Side chain changes in a minibinder for ribonuclease VapC

A phenylalanine sits on a helix at the surface of ribonuclease VapC, offering an aromatic ring in a site that also holds several acidic side chains. VapC is our target, and the binder is an 80-residue minibinder that meets this site with its first and third helices.

The target sequence is: MIALDTSAIVAIAMEEAEGDLFEEIVVARSAIVAPPTLLEARMVLTARVPDFAPRFLDNLVGWPSVTVVPFTLDMYRAASDAFLRFGKGRGHRAQLNFGDCLAYAVARTHAAPLLFKGDDFVHTDIEPAHETRA

The starting binder sequence is: SLRRRKDRLFRRFLALARRLRRIAREAIATGRGLAQLRAGRRELAAIIAEFPQFGDTQKLRYIESFHQFVTAVIGDLEAA

The two are predicted to dock like this:
């Protein structure tokens, strides 16, 4: 089981370099995502491809390997801890933004590795769902 | 072998899905590409007809979900 960050969802939707690998991982493994991450992905995609965004995301949440989970109070607590430890402006190398903290919390509370693009989570204690060096 | 043939067909599906996703984005933006989407949907239908022999119902359901996505986009373009 893995958790999805906004960056992975956008990479698939926009056919970024990592998109093929990420789609294969999501199809092969059970994946979870909470509504705040879906909303962030919708906002990013709407800015780029406004009428495509809803069709893509409606399809994604219907994938057999994808489960939408509620964002809970325990996830709020995990996100708050992530902000204090890794948040932008907190003196840590990770520099997590608002959305990063929410995706971190979903992964952490489910003891799941996180699927993400780039370096946002590399300096945190979250396990990546993919190799980050190649 | 049967596993090797399945993996090859699934990789072909993924490549097709990526192309059709791009075509769908452009078609929604421009109103063009409906013929390409219809051709791709026929190719998806052929893959769906071939894939059950491999007994992988999870992957088959994913392929069918993508066929439904292409069908929905075609419907949007036809209604415009």
């Amino acid at each position: 089981m893995i958790a999805l960050d906004t960056s992975a969802i956008v990479a698939i939707a926009m056919e970024e370099a990592e998109g093929d690998l990420f789609e294969e991982i999501v199809v092969a493994r059970s994946a979870i995502v909470a509504p705040p991450t879906l909303l962030e992905a919708r906002m990013v995609l709407t800015a780029r491809v406004p009428d495509f965004a809803p069709r893509f995301l409606d399809n994604l949440v219907g994938w057999p390997s994808v489960t939408v989970v509620p964002f809970t109070l325990d996830m709020y607590r995990a996100a708050s801890d992530a902000f204090l430890r890794f948040g932008k402006g907190r003196g840590h190398r990770a520099q997590l933004n608002f959305g990063d903290c929410l995706a971190y919390a979903v992964a952490r509370t489910h003891a799941a590795p996180l699927l993400f693009k780039g370096d946002d989570f590399v300096h945190t204690d979250i396990e990546p769902a993919h190799e980050t060096r190649a | 072998s049967l596993r090797r043939r399945k993996d090859r067909l699934f990789r072909r599906f993924l490549a097709l899905a990526r192309r059709l996703r791009r075509i769908a984005r452009e078609a929604i933006a421009t109103g063009r590409g409906l013929a390409q989407l219809r051709a791709g949907r026929r190719e998806l239908a052929a893959i769906i007809a071939e894939f059950p022999q491999f007994g992988d119902t999870q992957k088959l359901r994913y392929i069918e979900s993508f066929h439904q996505f292409v069908t929905a986009v075609i419907g949007d373009l036809e209604a415009a």

All structures and outcomes here come from computation, and none has been measured in the lab.

That phenylalanine is the target's Phe52. At the start, the binder's first helix runs past it and along the target's Glu15, Asp20, Glu23 and Glu24, while the third helix faces the target's Arg55, Asn59, Trp63 and Pro64. Each mutant is made from the working design, meaning the best binder so far, beginning with the starting sequence.

Changing Arg25 to Trp, on the binder's first helix, is predicted to diminish binding. The arginine forms a salt bridge with the target's Glu15, hydrogen bonds to the backbone of its Ala13, and lies against its Met14, Val49 and Phe52. Tryptophan keeps the nonpolar contacts and loses the polar ones. Either that loss or the bulk of a rigid ring could be responsible, and Arg25 stays.

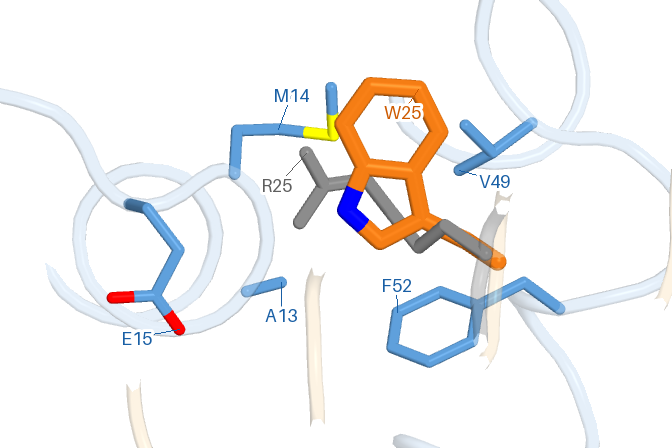
Arg25 to Trp, with the old side chain in gray, the new one in orange, and the target's Ala13, Met14, Glu15, Val49 and Phe52 in blue. Dashes in these pictures mark polar contacts in a single prediction; the text goes by what most predictions agree on, which may be fewer bonds.

The next mutant combines Arg22 to Ala with Arg25 to His, and the modelled interface deteriorates. Binder position 22 only grazes the target's Glu15, before and after. Histidine at 25 still touches the target's Met14 and Val49 but misses Ala13, Glu15 and Phe52, and the binder's Arg18 also slips away from Glu15. The shorter reach of histidine is a plausible cause, though the changes cannot be separated here. Neither is kept.

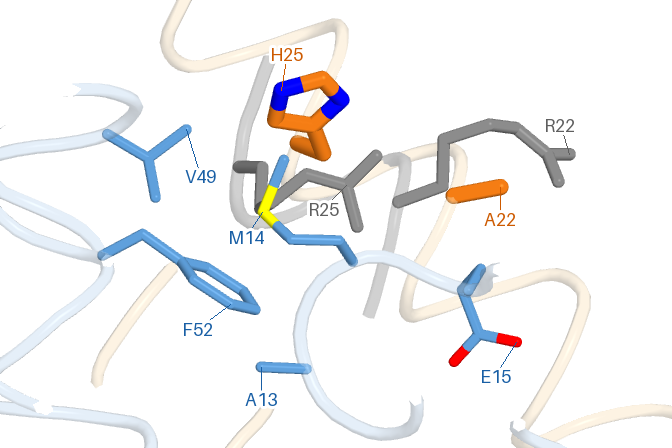
Arg25 to His and Arg22 to Ala, with the target's Ala13, Met14, Glu15, Val49 and Phe52.

With Arg25 to Met, computed binding is about the same. Methionine touches the target's Met14, Val49 and Phe52, just as tryptophan does, and likewise lacks the salt bridge and hydrogen bond. Those polar contacts therefore seem dispensable if the side chain is long and flexible enough to settle against the nonpolar patch. With nothing gained, the working design retains arginine.

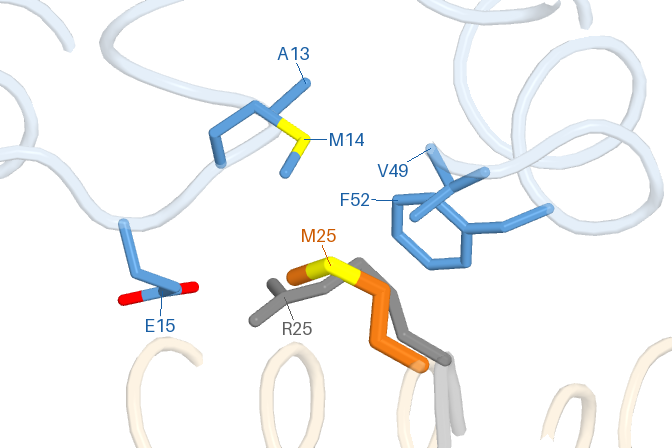
Arg25 to Met, with the target's Ala13, Met14, Glu15, Val49 and Phe52.

Arg18 to Glu, also on the first helix, brings a large predicted loss. The arginine lies against the target's Glu15 and forms a salt bridge with its Asp20. The mutant cannot be placed reliably on the target, so its contacts are unknown. A negative charge facing this acidic surface would probably be repelled, and the change is dropped.

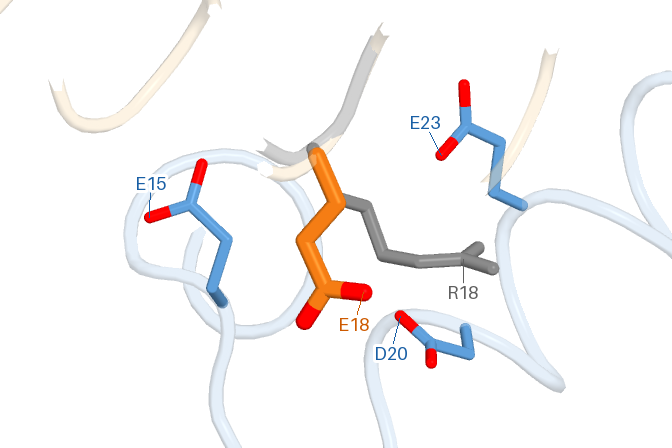
Arg18 to Glu, laid onto the earlier design's pose, with the target's Glu15, Asp20 and Glu23.

Changing Ile28 to Leu is predicted to boost binding greatly. Both side chains reach from the first helix to the target's Asp51 and Phe52, and elsewhere the binder's Ser65 loses a hydrogen bond to the target's Asn59, so the contacts do not explain the gain. Leucine branches farther from the backbone and generally suits helices better, which may allow a more comfortable fit against the ring. Leu28 joins the working design.

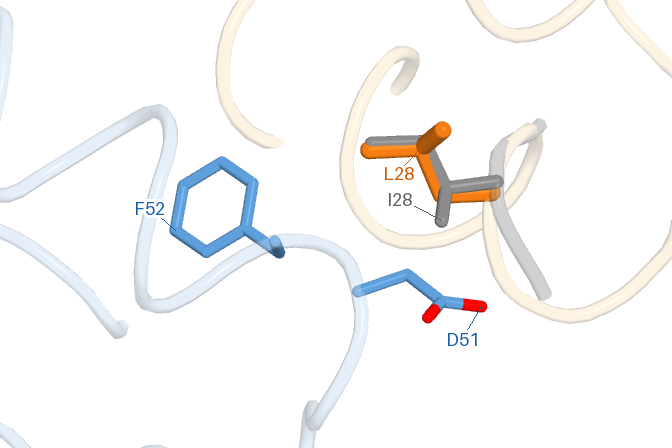
Ile28 to Leu, with the target's Asp51 and Phe52.

When Ala17 to Ile is paired with Phe66 to Asn, the modelled interface improves. Position 17, on the first helix, has no lasting contact with the target in either form. On the third helix, a phenylalanine that hardly reaches the target's Asn59 gives way to an amide that hydrogen bonds to it. The binder's Ser65 trades its backbone hydrogen bond to Asn59 for a side chain one, its Arg22 gains a salt bridge to the target's Glu15, and its Phe69 reaches the target's Phe56. Neither change can take sole credit, and both are carried forward.

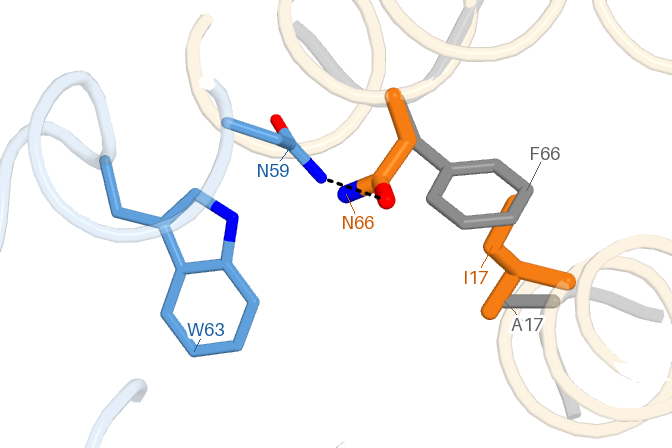
Phe66 to Asn and Ala17 to Ile, with the target's Asn59 and Trp63.

Arg21 to Leu is predicted to destabilize the complex severely. This first-helix arginine rests against the target's Phe52 and Phe56 while its charged tip pairs with the target's Glu23. Leucine still meets both rings but cannot make the salt bridge, and the binder's Phe69 loses touch with Phe56. Nonpolar contact alone seems insufficient here, so Arg21 remains.

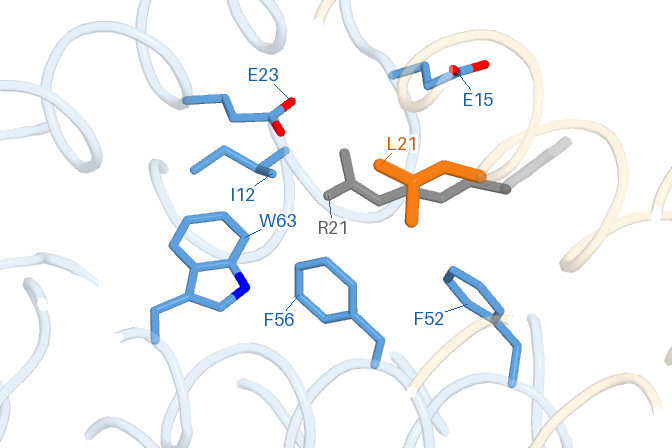
Arg21 to Leu, with the target's Ile12, Glu15, Glu23, Phe52, Phe56 and Trp63.

Making Arg18 to Val together with Tyr62 to Phe sends computed binding sharply down. Valine gives up the salt bridge to the target's Asp20 and only skims the acidic patch. Phenylalanine, on the third helix, stays against the target's Val27, Trp63 and Pro64 but loses the tyrosine's hydrogen bond to Glu23. The binder's Ala24, Ser65 and Phe69 shed contacts too. Both changes remove a polar link to an acid, so this mutant alone cannot say which matters more. It is set aside.

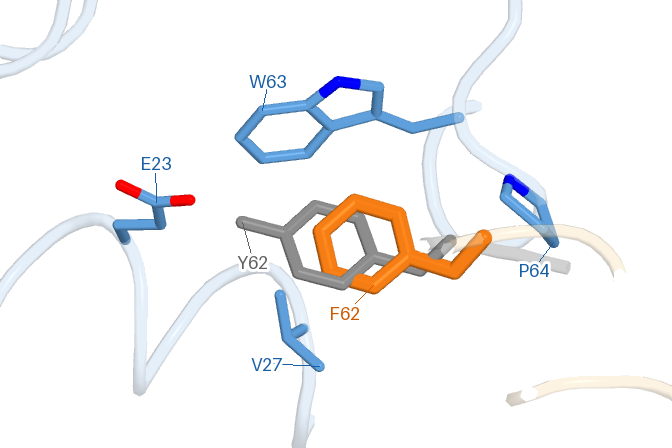
Tyr62 to Phe in the double mutant, with the target's Glu23, Val27, Trp63 and Pro64.

Tyr62 to Phe on its own leaves predicted binding essentially unchanged. The ring again holds the target's Val27, Trp63 and Pro64, while the hydrogen bond to its Glu23 disappears, as does the one from the binder's Ser65 to the target's Asn59. The hydroxyl thus appears optional, which points to the removal of Arg18 as the main problem in the previous mutant. The working design keeps tyrosine.

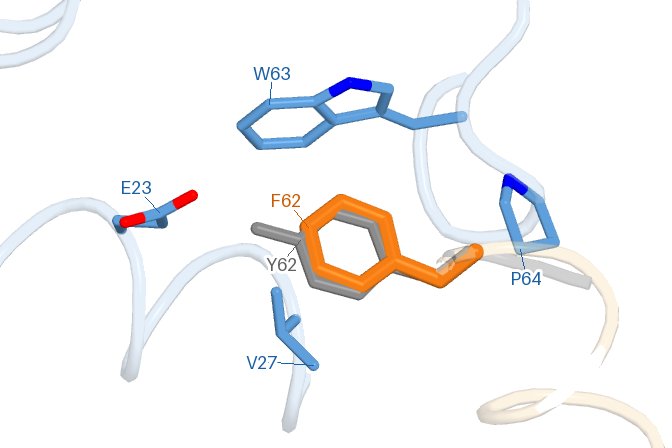
Tyr62 to Phe alone, with the target's Glu23, Val27, Trp63 and Pro64.

With Tyr62 to Asp, the modelled interface deteriorates badly. Aspartate reaches only the target's Pro64, abandoning Glu23, Val27 and Trp63. The binder's Ala24, Asn66 and Phe69 also lose contacts, although its Ser65 regains a backbone hydrogen bond. Since phenylalanine is tolerated, the likely explanation is the missing ring, perhaps made worse by a negative charge near the target's Glu23. The change is rejected.

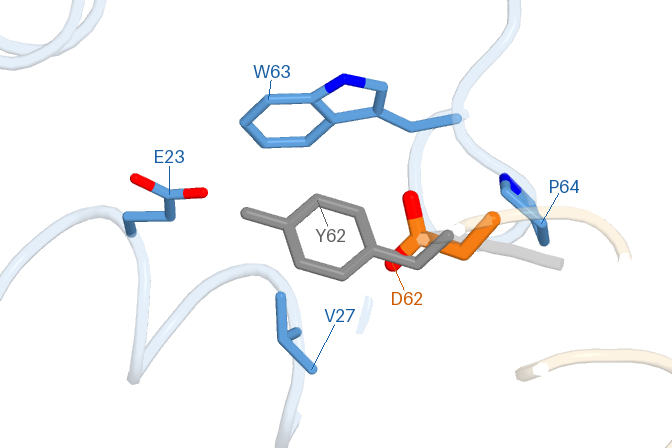
Tyr62 to Asp, with the target's Glu23, Val27, Trp63 and Pro64.

Farther along the third helix, Phe69 to Tyr gives a large predicted loss. Phenylalanine nestles among the target's Phe52, Arg55, Phe56 and Asn59. Tyrosine keeps only Arg55 and Asn59, and the binder's Ala24 also parts from Phe52. There may be neither room nor a polar partner for the added hydroxyl, forcing the ring away from its aromatic neighbours. Phe69 stays.

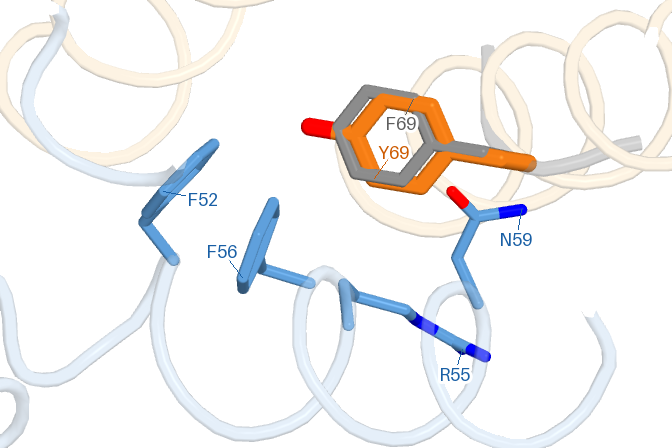
Phe69 to Tyr, with the target's Phe52, Arg55, Phe56 and Asn59.

Leu14 to Asp, on the first helix, makes little difference to computed binding. Leucine leans on the target's Glu24, whereas aspartate finds no consistent partner. The binder's Phe10 and Phe69 lose the target's Val27 and Phe56 respectively, while its Arg25 draws against the target's Glu15. Position 14 seems peripheral enough to tolerate even an acid, but the change is not adopted.

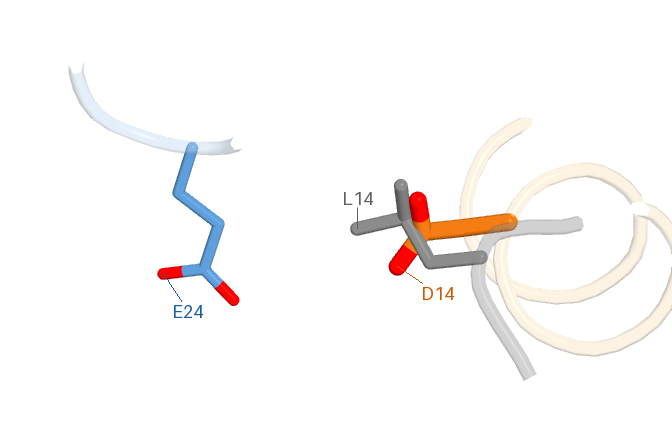
Leu14 to Asp, with the target's Glu24.

Changing Arg22 to His yields neither a predicted gain nor a loss to speak of. The salt bridge to the target's Glu15 dwindles to a glancing touch, and the binder's Arg25, a turn along the same helix, settles against that glutamate. This neighbour may make Arg22 redundant. The working design is left as it is.

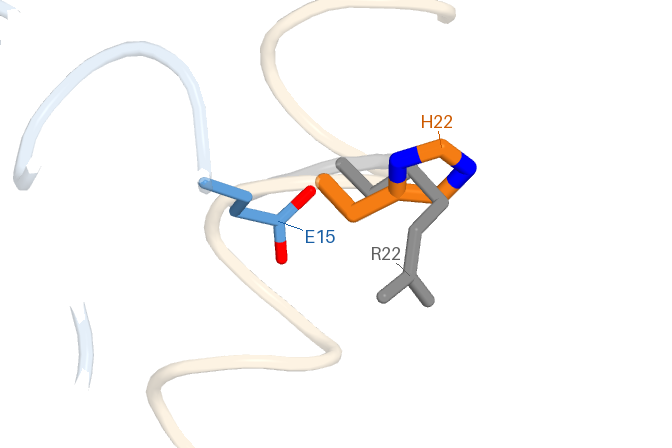
Arg22 to His, with the target's Glu15.

Ser65 to Val, on the third helix, is predicted to stabilize the complex. Serine's hydrogen bond to the target's Asn59 is replaced by one from the binder's backbone, and valine adds contact with the target's Gly62. Glycine has no side chain, so it plausibly leaves a space that a small nonpolar group can cover. Elsewhere, the binder's Arg25 shifts contact from the target's Val49 to Glu15, and the binder's Phe69 leaves the target's Phe56. Val65 enters the working design.

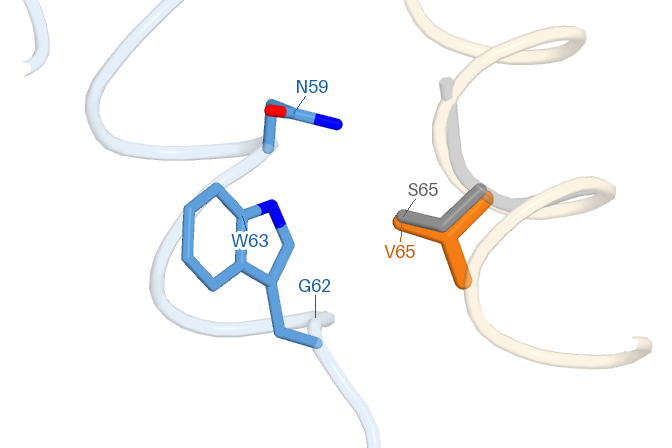
Ser65 to Val, with the target's Asn59, Gly62 and Trp63.

With Leu14 to Arg, computed binding holds roughly level. Leucine now only brushes the target's Glu23 and Glu24, while arginine forms salt bridges with its Asp20 and Glu23 and hydrogen bonds to the Asp20 backbone. However, the binder's Arg18 loses its own bridges to Glu23 and Glu24, and its Phe10 leaves the target's Val27. The arginines seem to compete for the same acidic patch, so the new contacts largely replace old ones. Leu14 is retained.

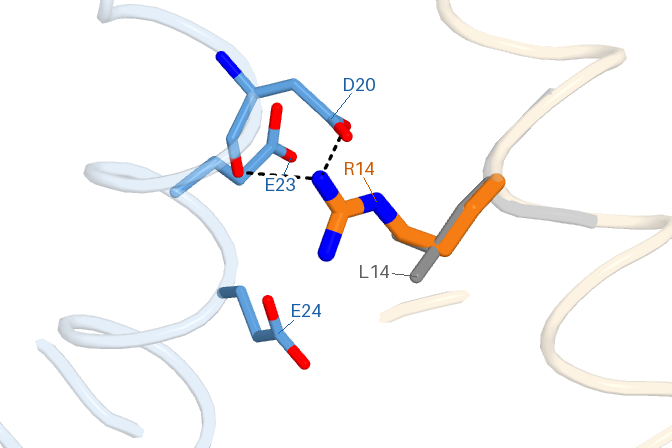
Leu14 to Arg, with the target's Asp20, Glu23 and Glu24.

Phe69 to Val is predicted to diminish binding greatly. Valine touches the target's Arg55 and Asn59 but falls short of Phe52. The binder's Arg21 also loses the target's Phe56, and its Asn66 no longer hydrogen bonds to Asn59. Both tyrosine and valine give up Phe52, suggesting that this position needs a nonpolar ring of just the size to reach it. The change is discarded.

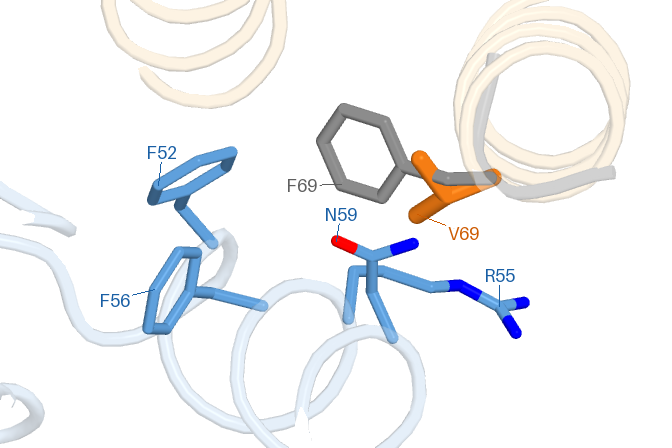
Phe69 to Val, with the target's Phe52, Arg55, Phe56 and Asn59.

Combining Leu28 to Lys with Phe69 to Val produces a large predicted loss. Lysine stays beside the target's Asp51 without forming a salt bridge, and neither new side chain touches the target's Phe52. Added contacts from the binder's Leu14, Arg25 and Tyr62 do not compensate. Valine is already costly alone, so the lysine's share is unclear. Neither change is kept.

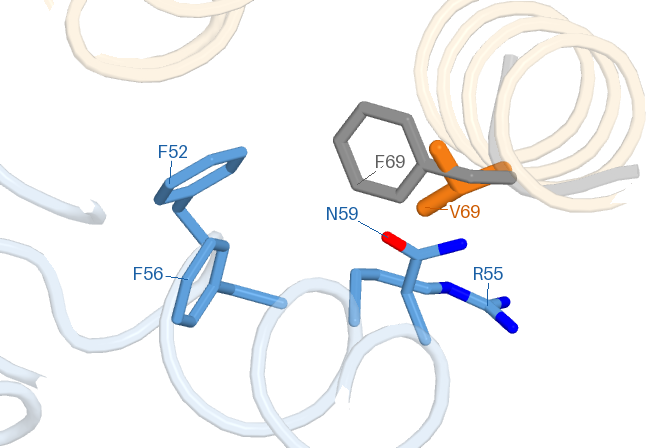
Phe69 to Val in the double mutant, with the target's Phe52, Arg55, Phe56 and Asn59.

Ala24 to Met, on the first helix, leaves the modelled interface about as good as before. Both side chains touch the target's Phe52. Contact with the target's Phe56 passes from the binder's Arg21 to its Phe69, and its Arg25 trades a close fit against the target's Glu15 for one against Val49. The extra bulk apparently just rearranges its neighbours, and alanine stays.

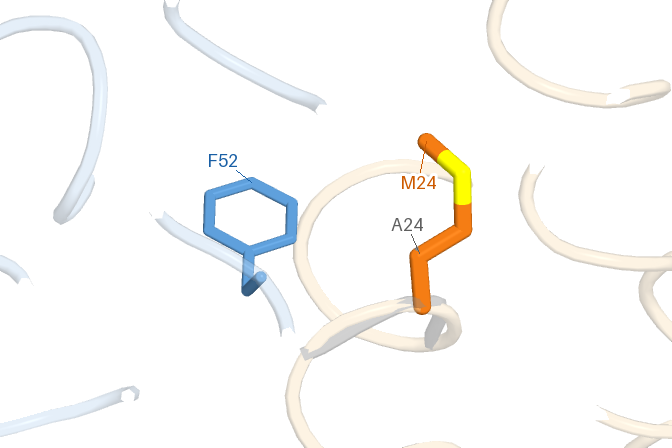
Ala24 to Met, with the target's Phe52.

The best design overall carries Ala17 to Ile, Ile28 to Leu, Ser65 to Val and Phe66 to Asn. Its interface is modelled with confidence and represents a large predicted gain over the start.

Its sequence is: SLRRRKDRLFRRFLALIRRLRRIAREALATGRGLAQLRAGRRELAAIIAEFPQFGDTQKLRYIEVNHQFVTAVIGDLEAA

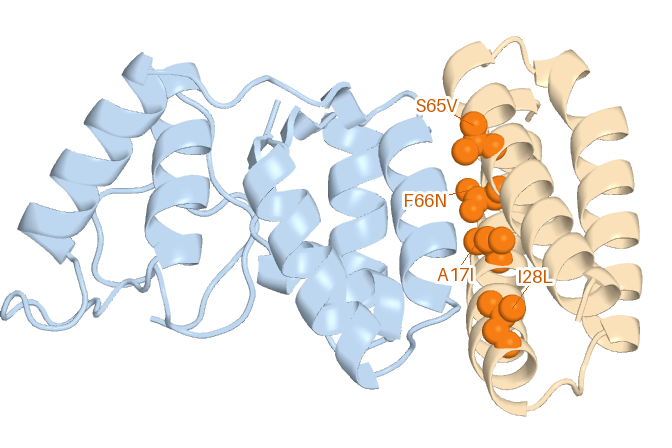
The whole final complex, with the target in pale blue, the binder in pale orange, and side chains that differ from the start as orange spheres.

The predictions favor a binder that surrounds the target's Phe52 with well-fitted nonpolar side chains, above all leucine at binder position 28 and phenylalanine at 69. They also favor arginines at 18 and 21, facing the target's Asp20, Glu23 and Glu24. Binder position 62 calls for an aromatic ring against the target's Val27, Trp63 and Pro64, with or without a hydroxyl. Valine suits position 65, opposite the target's Gly62, and asparagine at 66 is favored in company with isoleucine at 17. Position 25 does best with a long, flexible side chain such as arginine or methionine, while 14, 22 and 24 tolerate the single changes tried.

The same predictions argue against removing the positive charge at binder position 18 or 21, putting a ring at 25, replacing the ring at 62 with a small acid, and either shrinking Phe69 or giving it a hydroxyl. They also suggest that an extra salt bridge offers little when a neighbouring arginine already serves the same acid.